# Nanobody design against HxlR

The target was the HTH-type transcriptional activator HxlR from Bacteroidota.

Target sequence: MEEIKIKKEDFNLLNCPIRTILDRFGDKWSVLVLLILGEKKKLRFNAINKEIGTDISQKMLTVTLRTLEADGLVHRTVYPEVPPRVEYEITPLGVSLVPHIESLAQWASSNMESIKTSRERFKNS

Starting nanobody, numbered sequentially along the chain: QVQLQESGGGLVQPGGSLRLSCTASESLSNFWMMGWYRQISGKERELVARIIFLFDTTDYSDSVKGRFTITRDNTKNTVYLQMNSLKRGDTAVYYCNARAYRRPGGNGIWGQGTQVTVSS

Co-folded model of the target and the binder:
């Protein structure tokens, strides 16, 4: 049985698998897009923008969707209509990631009061 | 079934204030987002304000920034919308919306709506 080793250099590289996933968790817009598309499956740009709300610029949403497409988490399809119809769909890889995002987020939500209490106790010790 | 109960709507003069409440039938920790949308007569439903519990951040539409404040009370499973300096253009039906983790039925949960009317 081979032991899996993660070196410091691998963790700091853009090719590091764990670093890549943690970057998505640290990117508010990527997480929101994945949660929205995990529920709705397929949406046009303006529908995604509406679901996210007014805090994101169109430029930022474009960059976010491009990043997710590059990682294979979202698929972009252009339909040759007049005007062209563009849709974004969560991929099977993206679908498989969503439960992990949700599990971590729900753990954090459920445990934040305990963490705050521990921090206060530590400060007062 | 998760349910959302809204309250606090009504008639108010321009410049007045109202506070909307939305109480969930479950702990707020079961949701990654709760917020308020409104439907102005003849228009599509639009975001007003929301709390993204996942990041503990708030979002406001440009038309309400500086006038409306969204807050929460986890012990009451309630989200509030404090609406100050109300304008006639704020007249709408206001709907509470929540998005839960790991639930069937993928469009989130909506309240029945509460009417806010700003008129002199």
């Amino acid at each position: 049985m081979e032991e899996i080793k993660i070196k410091k250099e691998d963790f700091n590289l853009l090719n590091c698998p764990i670093r890549t996933i943690l970057d998505r968790f640290g990117d508010k817009w990527s997480v929101l897009v994945l949660l929205i598309l995990g529920e709705k499956k397929k949406l046009r740009f303006n529908a995604i923008n509406k679901e996210i709300g007014t805090d994101i610029s169109q430029k930022m949403l474009t960059v976010t969707l491009r990043t997710l497409e590059a990682d294979g988490l979202v698929h972009r399809t252009v339909y040759p209509e007049v005007p062209p119809r563009v849709e974004y769909e969560i991929t099977p890889l993206g679908v498989s990631l969503v439960p992990h995002i949700e599990s971590l987020a729900q753990w954090a939500s459920s445990n934040m009061e305990s963490i705050k209490t521990s921090r206060e106790r530590f400060k007062n010790s | 079934q998760v349910q959302l109960q809204e309250s606090g709507g009504g008639l108010v003069q321009p410049g007045g204030s109202l506070r909307l409440s939305c109480t969930a039938s479950e702990s707020l920790s079961n949701f990654w987002m709760m917020g308020w949308y409104r439907q102005i007569s003849g228009k599509e439903r639009e975001l007003v304000a929301r709390i993204i519990f996942l990041f503990d951040t708030t979002d406001y539409s440009d038309s309400v920034k500086g006038r409306f404040t969204i807050t929460r009370d986890n012990t009451k499973n309630t989200v509030y919308l404090q609406m100050n300096s109300l304008k006639r253009g704020d007249t709408a039906v206001y709907y509470c919306n929540a998005r839960a983790y790991r639930r069937p039925g993928g469009n989130g949960i909506w309240g029945q709506g509460t009417q806010v009317t700003v008129s002199s």

All structures and effects on binding described here came from computer prediction, with no laboratory measurement behind them.

## CDR2 and its neighbouring loops

In round 1, R50I+F55L was computed to be strongly unfavorable. In the starting binder's CDR2, R50 had hydrogen-bonded to the backbone of target E51 and I52, while F55 lay against target K28, V31 and L32. Isoleucine cannot make those side-chain hydrogen bonds, and leucine offers less surface than a phenyl ring. The variant had no reliable placement on the target, so neither change could be singled out.

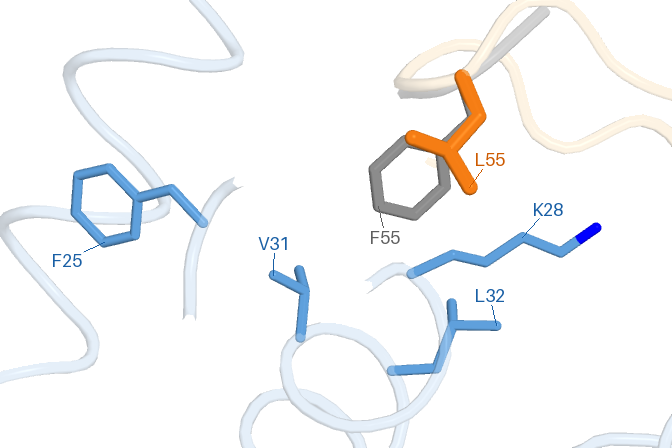
F55L laid onto the earlier design's pose near target F25, K28, V31 and L32, with the old side chain gray, the new one orange and target residues blue. Only one of the repeated predictions is pictured each time, with dashes for its possible hydrogen bonds; the text counts only contacts that most of the models share.

Round 2 tried W32T+D59N, and computed binding fell sharply, leaving no trustworthy pose. Binder W32, in CDR1, had covered target L32 and L35, which a small polar threonine would struggle to do. Binder D59, in CDR2, had sat against the like-charged target D55. Any relief from neutralizing it was not enough to rescue the pair.

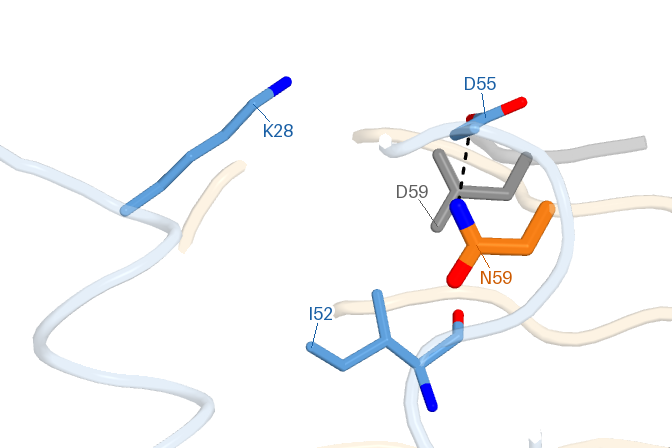
D59N with target K28, I52 and D55.

R99H+Y101R, in round 3, was predicted to bind far more weakly. In the binder's CDR3, R99 had formed salt bridges with target E39 and E51, and Y101 had rested on target E102, A105 and Q106. Histidine is shorter than arginine and mostly uncharged, while arginine lacks tyrosine's ring. Either loss could have mattered, but the variant's position was too uncertain to tell.

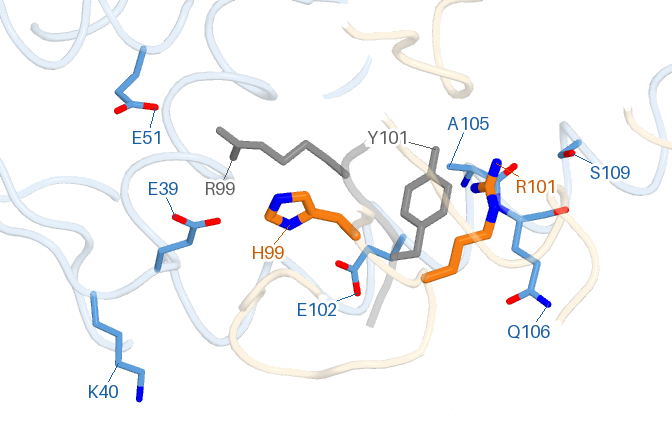
Y101R and R99H with target E39, K40, E51, E102, A105 and Q106.

With R50Q+R99E in round 4, the modelled interface deteriorated badly and no dependable complex emerged. Both binder arginines had engaged target E51, R50 through its backbone and R99 through its charge. Glutamine shortened the reach at position 50, and glutamate at 99 would probably have been repelled by target E39 and E51.

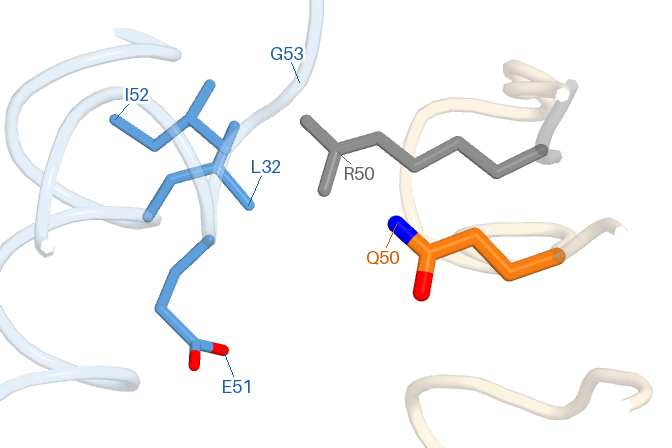
R50Q with target L32, E51, I52 and G53.

Round 5 brought L54D+F55Y, which was expected to hurt a great deal. Binder L54 had touched target A105, beside the largely nonpolar patch under binder F55. A carboxylate or an added hydroxyl may have been costly to bury there, although the model could not place this variant with confidence. The starting sequence remained the best design so far.

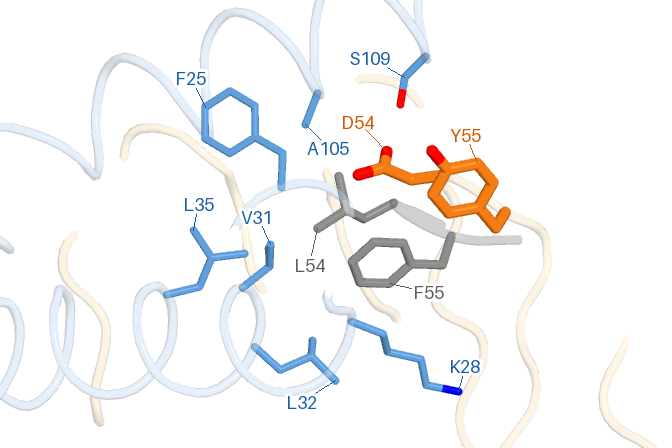
F55Y and L54D laid onto the earlier design's pose near target K28, V31, L32, L35 and A105.

## CDR1 and the loop edges

In round 6, computed binding went up with N30R+W32F. The binder's new F32 kept the contact with target L35 but gave up L32, and R30 only grazed target E102 and Q106. Nearby, binder Y101 moved off target A105 onto L35 and I101, and binder R99 settled against target E39. A salt bridge from binder framework residue E44 to target K50 disappeared, as did the packing of binder D59 on target D55.

The smaller ring may have let CDR3 sit more snugly, but the effects of the two changes could not be separated. Both were carried forward.

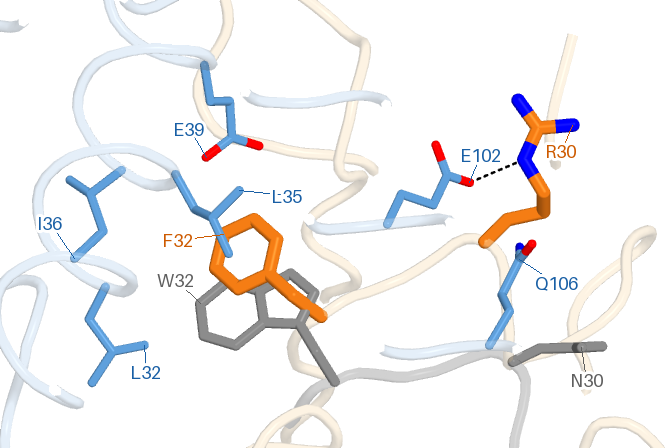
W32F and N30R with target L32, L35, I36, E39, E102 and Q106.

Round 7 added F53L+R103S, and the modelled interface improved. Binder position 53, in CDR2, had no consistent target contact before or after, and position 103, in CDR3, just brushed target E39 either way. Binder L54 actually lost a contact with target V31, and binder Y101 one with target I101, so the contacts did not explain the gain. This variant became the best design so far.

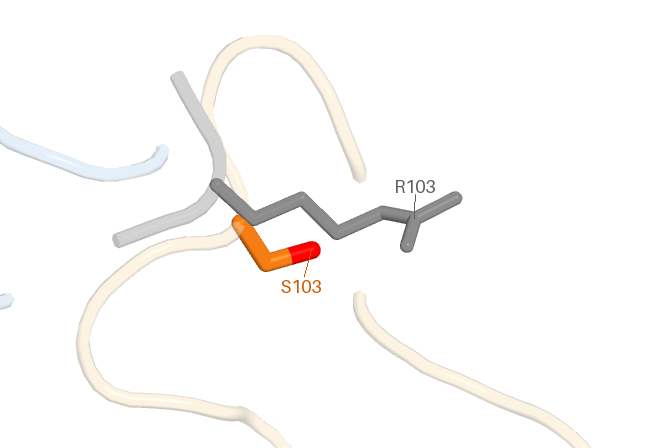
R103S, with no target residue near enough to be drawn.

## Around target V31, L35 and E39

L54F+G106W was computed to be unfavorable in round 8 and was not kept. Binder F54 reached beyond target A105 to V31 and I101, and binder W106, in CDR3, leaned on target E39, which the glycine had hardly touched. However, the hydrogen bond from binder N107 to target K40 was lost. The bulk at 106 may have disturbed the loop, and the extra packing did not yield a better design.

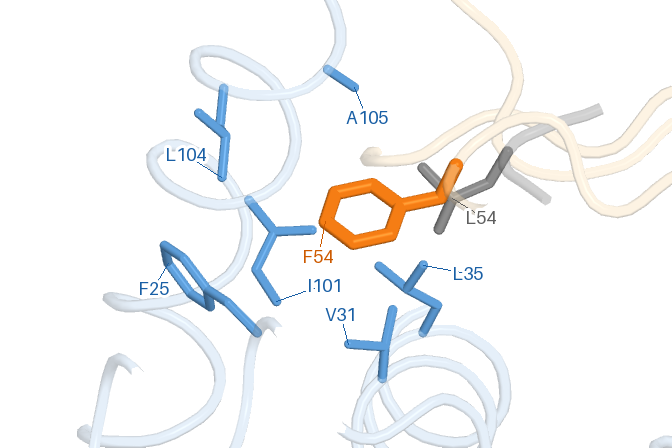
L54F with target F25, V31, L35, I101, L104 and A105.

Round 9, L54M+R99K, left computed binding about level. Binder M54 spread from target A105 onto V31 and L35, and binder F32 picked up target I36. Binder K99 kept the salt bridge to target E51 but not the one to E39, and a backbone hydrogen bond between binder G105 and target E39 vanished. Added nonpolar contact may have offset the lost polar bonds. Neither change was carried forward.

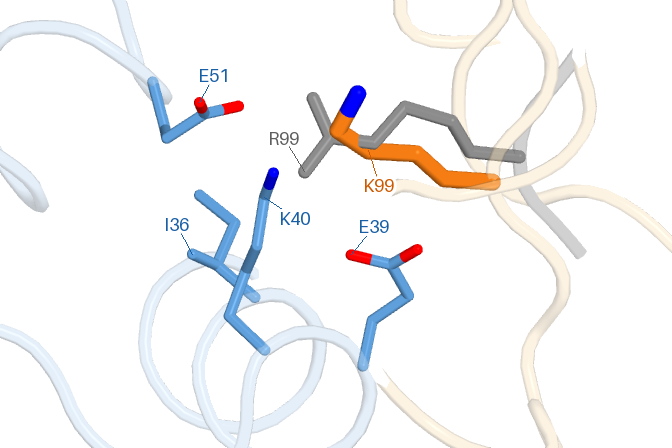
R99K with target I36, E39, K40 and E51.

The round 10 variant, S29L+F55L, was predicted to bind about as tightly as the best design so far, which stayed in place. Binder L29, in CDR1, merely skimmed the target helix around Q106. Binder L55 held on to target K28 but left V31 and L32, which were taken up by binder L54 and F32 respectively. Neighbours could apparently cover for the smaller residue. This cast suspicion on R50I in round 1, although the surrounding sequence had since changed.

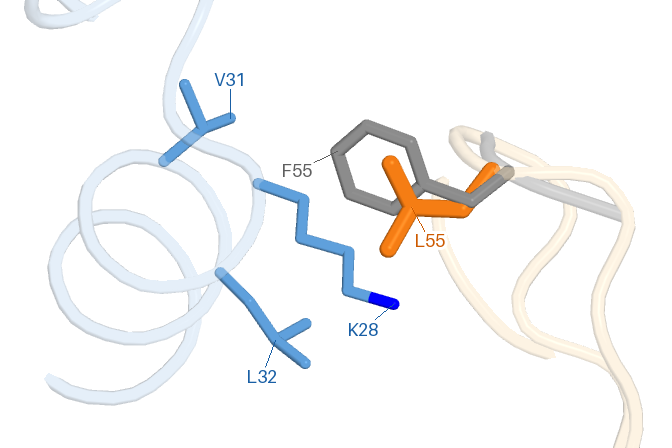
F55L with target K28, V31 and L32.

In round 11, F32M+G108M made the modelled interface deteriorate severely. Binder M32 still lay on target L35, and M108, in CDR3, came only into marginal contact with target E39, like the glycine before it. The losses were elsewhere: binder Y101 slid off target L35 toward A105 and Q106, R50 lost its hydrogen bond to the backbone of target E51, and R99 stopped packing on target E39. A ring at binder position 32 may have helped hold these neighbours in place, but M108 could also have been responsible.

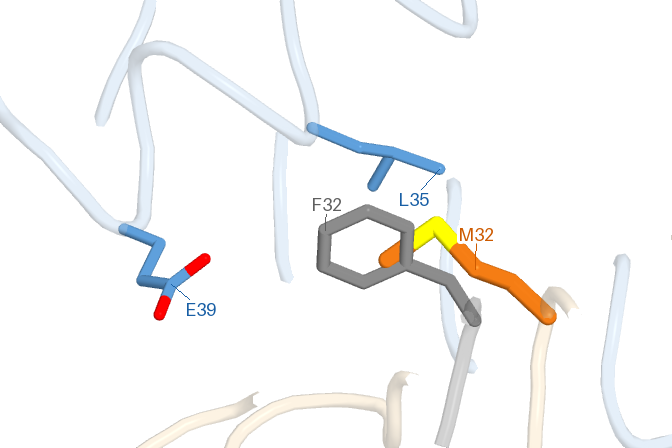
F32M with target L35 and E39.

Computed binding went down in round 12 with D59T+G106Y. In the best design so far, binder D59 hydrogen-bonded to both the backbone and side chain of target T54, whereas threonine scarcely reached it. Binder Y106 gained no real contact, and the hydrogen bonds from binder G105 to target E39 and from binder N107 to target K40 were lost. The latter had also gone in round 8, suggesting that a large ring at 106 distorted this part of CDR3.

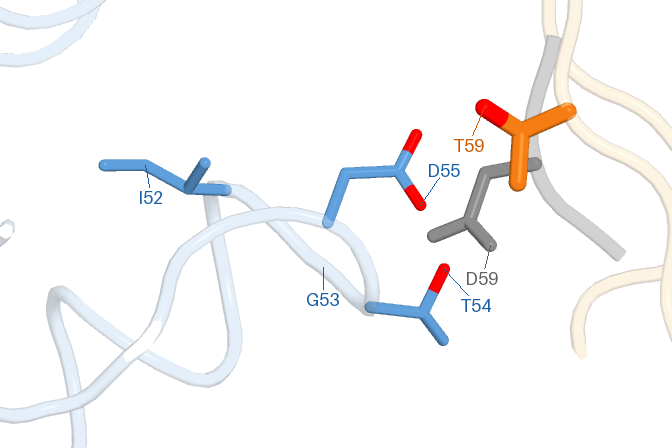
D59T with target I52, G53, T54 and D55.

F32D+Y101W, tested in round 13, was expected to hurt heavily and gave no credible binding pose. Binder F32 and Y101 had both rested on target L35, with Y101 also against target E102. Aspartate would have put a negative charge by that leucine, close to the acidic target E39, and tryptophan would have needed more room than tyrosine. Both residues covering L35 changed at once, so their roles stayed entangled.

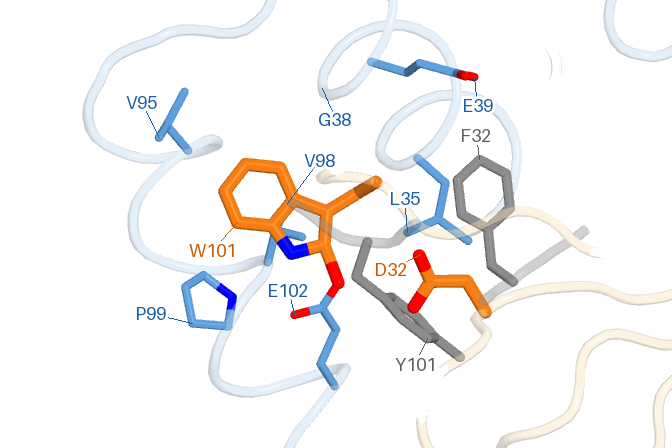
Y101W and F32D with target L35, E39, V98, P99 and E102.

Round 14 paired F55Q+G108Y, and the variant was predicted to bind much more weakly, with no settled position on the target. Binder F55 had packed against target K28, V31 and L32, a surface likely to suit polar glutamine less well than the leucine of round 10. Tyrosine at binder position 108 also brought uncharged bulk to a site beside target E39, as methionine had in round 11.

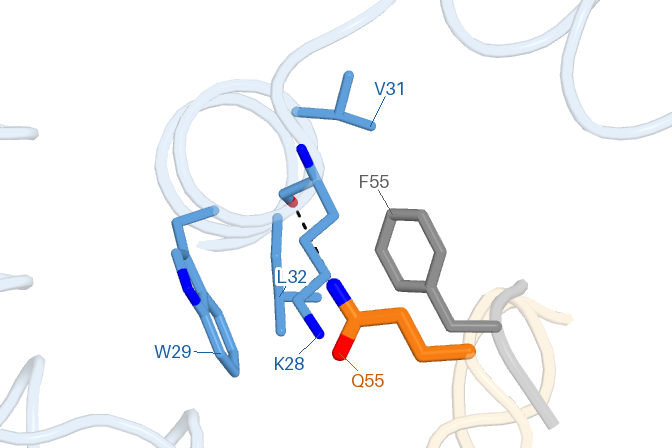
F55Q with target K28, W29, V31 and L32.

## CDR3 and the target's glutamates

In round 15, Y101L+R102K was computed to be highly unfavorable. Binder L101 still touched target E102 but no longer reached L35. Binder R102 had formed a salt bridge with target E102, while the shorter lysine made only glancing contact. These conservative-looking changes thus removed both nonpolar packing and a charge pair, and either could have driven the result.

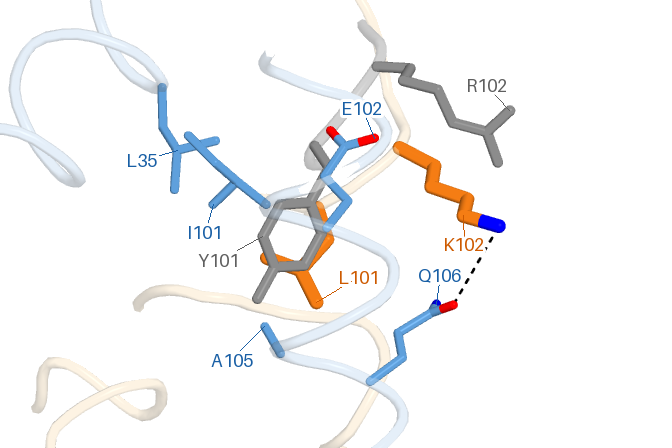
Y101L and R102K with target L35, I101, E102, A105 and Q106.

With A100P+G108R in round 16, the design was predicted to bind more tightly. Binder R108 lay against target E39 and formed salt bridges with E39 and E51, despite the like charge of target K41 nearby. Binder R99 gave up its packing on target E39 and moved clear of K40, and binder G105 lost its backbone bond to E39. Binder P100, like the alanine, had no steady target contact, though it may have stiffened CDR3.

Positive charge plausibly suited position 108 in a way that methionine and tyrosine had not, but the proline could have shared in the gain. Both changes were carried forward.

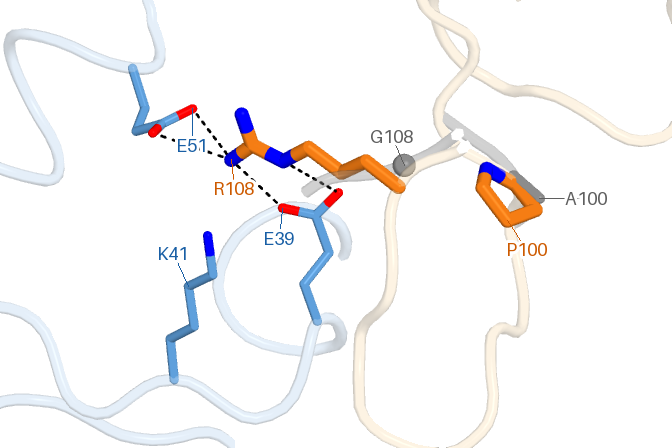
G108R and A100P with target E39, K41 and E51.

Round 17 tried R99T+Y101W, and computed binding dropped steeply. Binder T99 lost the salt bridges to target E39 and E51. Binder W101 added target I101 and A105 to the tyrosine's contacts with L35 and E102, but the binder shifted on the target and its R108 no longer packed on E39. The wider contact of the ring apparently could not make up for the missing charge, or itself helped displace the loop.

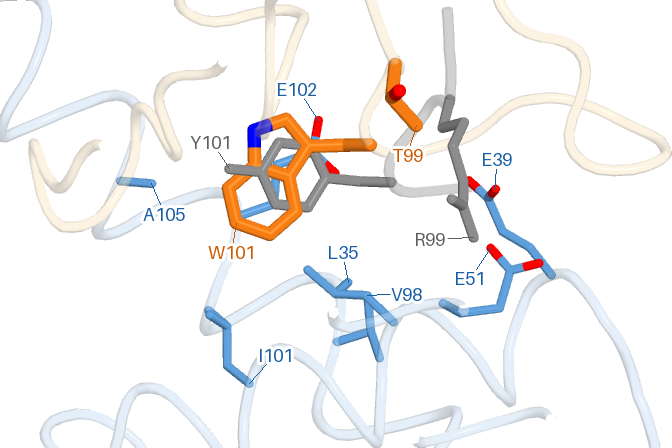
Y101W and R99T with target L35, E39, E51, I101, E102 and A105.

## The whole interface

The best design overall came from round 16 and carried N30R+W32F+F53L+A100P+R103S+G108R. It was predicted to bind far more tightly than the start, although confidence in its modelled interface was only moderate.

Final sequence: QVQLQESGGGLVQPGGSLRLSCTASESLSRFFMMGWYRQISGKERELVARIILLFDTTDYSDSVKGRFTITRDNTKNTVYLQMNSLKRGDTAVYYCNARPYRSPGGNRIWGQGTQVTVSS

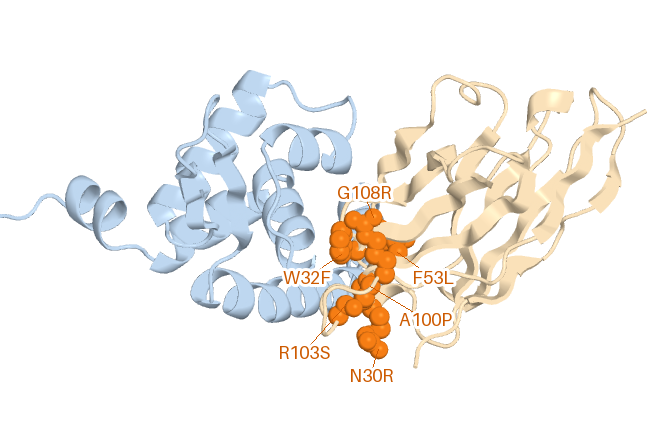
The final complex, with the target pale blue, the binder pale orange and side chains that differ from the start shown as orange spheres.

Since changes always came in pairs, preferences at single positions remained inferences. The predictions favored nonpolar cover for the target's helical patch of V31, L32, L35 and A105, supplied by binder F32, I52, L54, F55 and Y101. The better designs had an aromatic ring at 32 and tyrosine at 101. Methionine at 54 and leucine at 55 were each tolerated alongside another change.

Around that patch, the predictions favored long, positively charged side chains: binder R99 and R108 for target E39 and E51, binder R102 for target E102, and binder R50 for the backbone of target E51 and I52. They argued against polar or acidic replacements at binder positions 32, 54 and 55, removing the positive charge at 50 or 99, replacing Y101, and placing large rings at 106 or uncharged bulk at 108.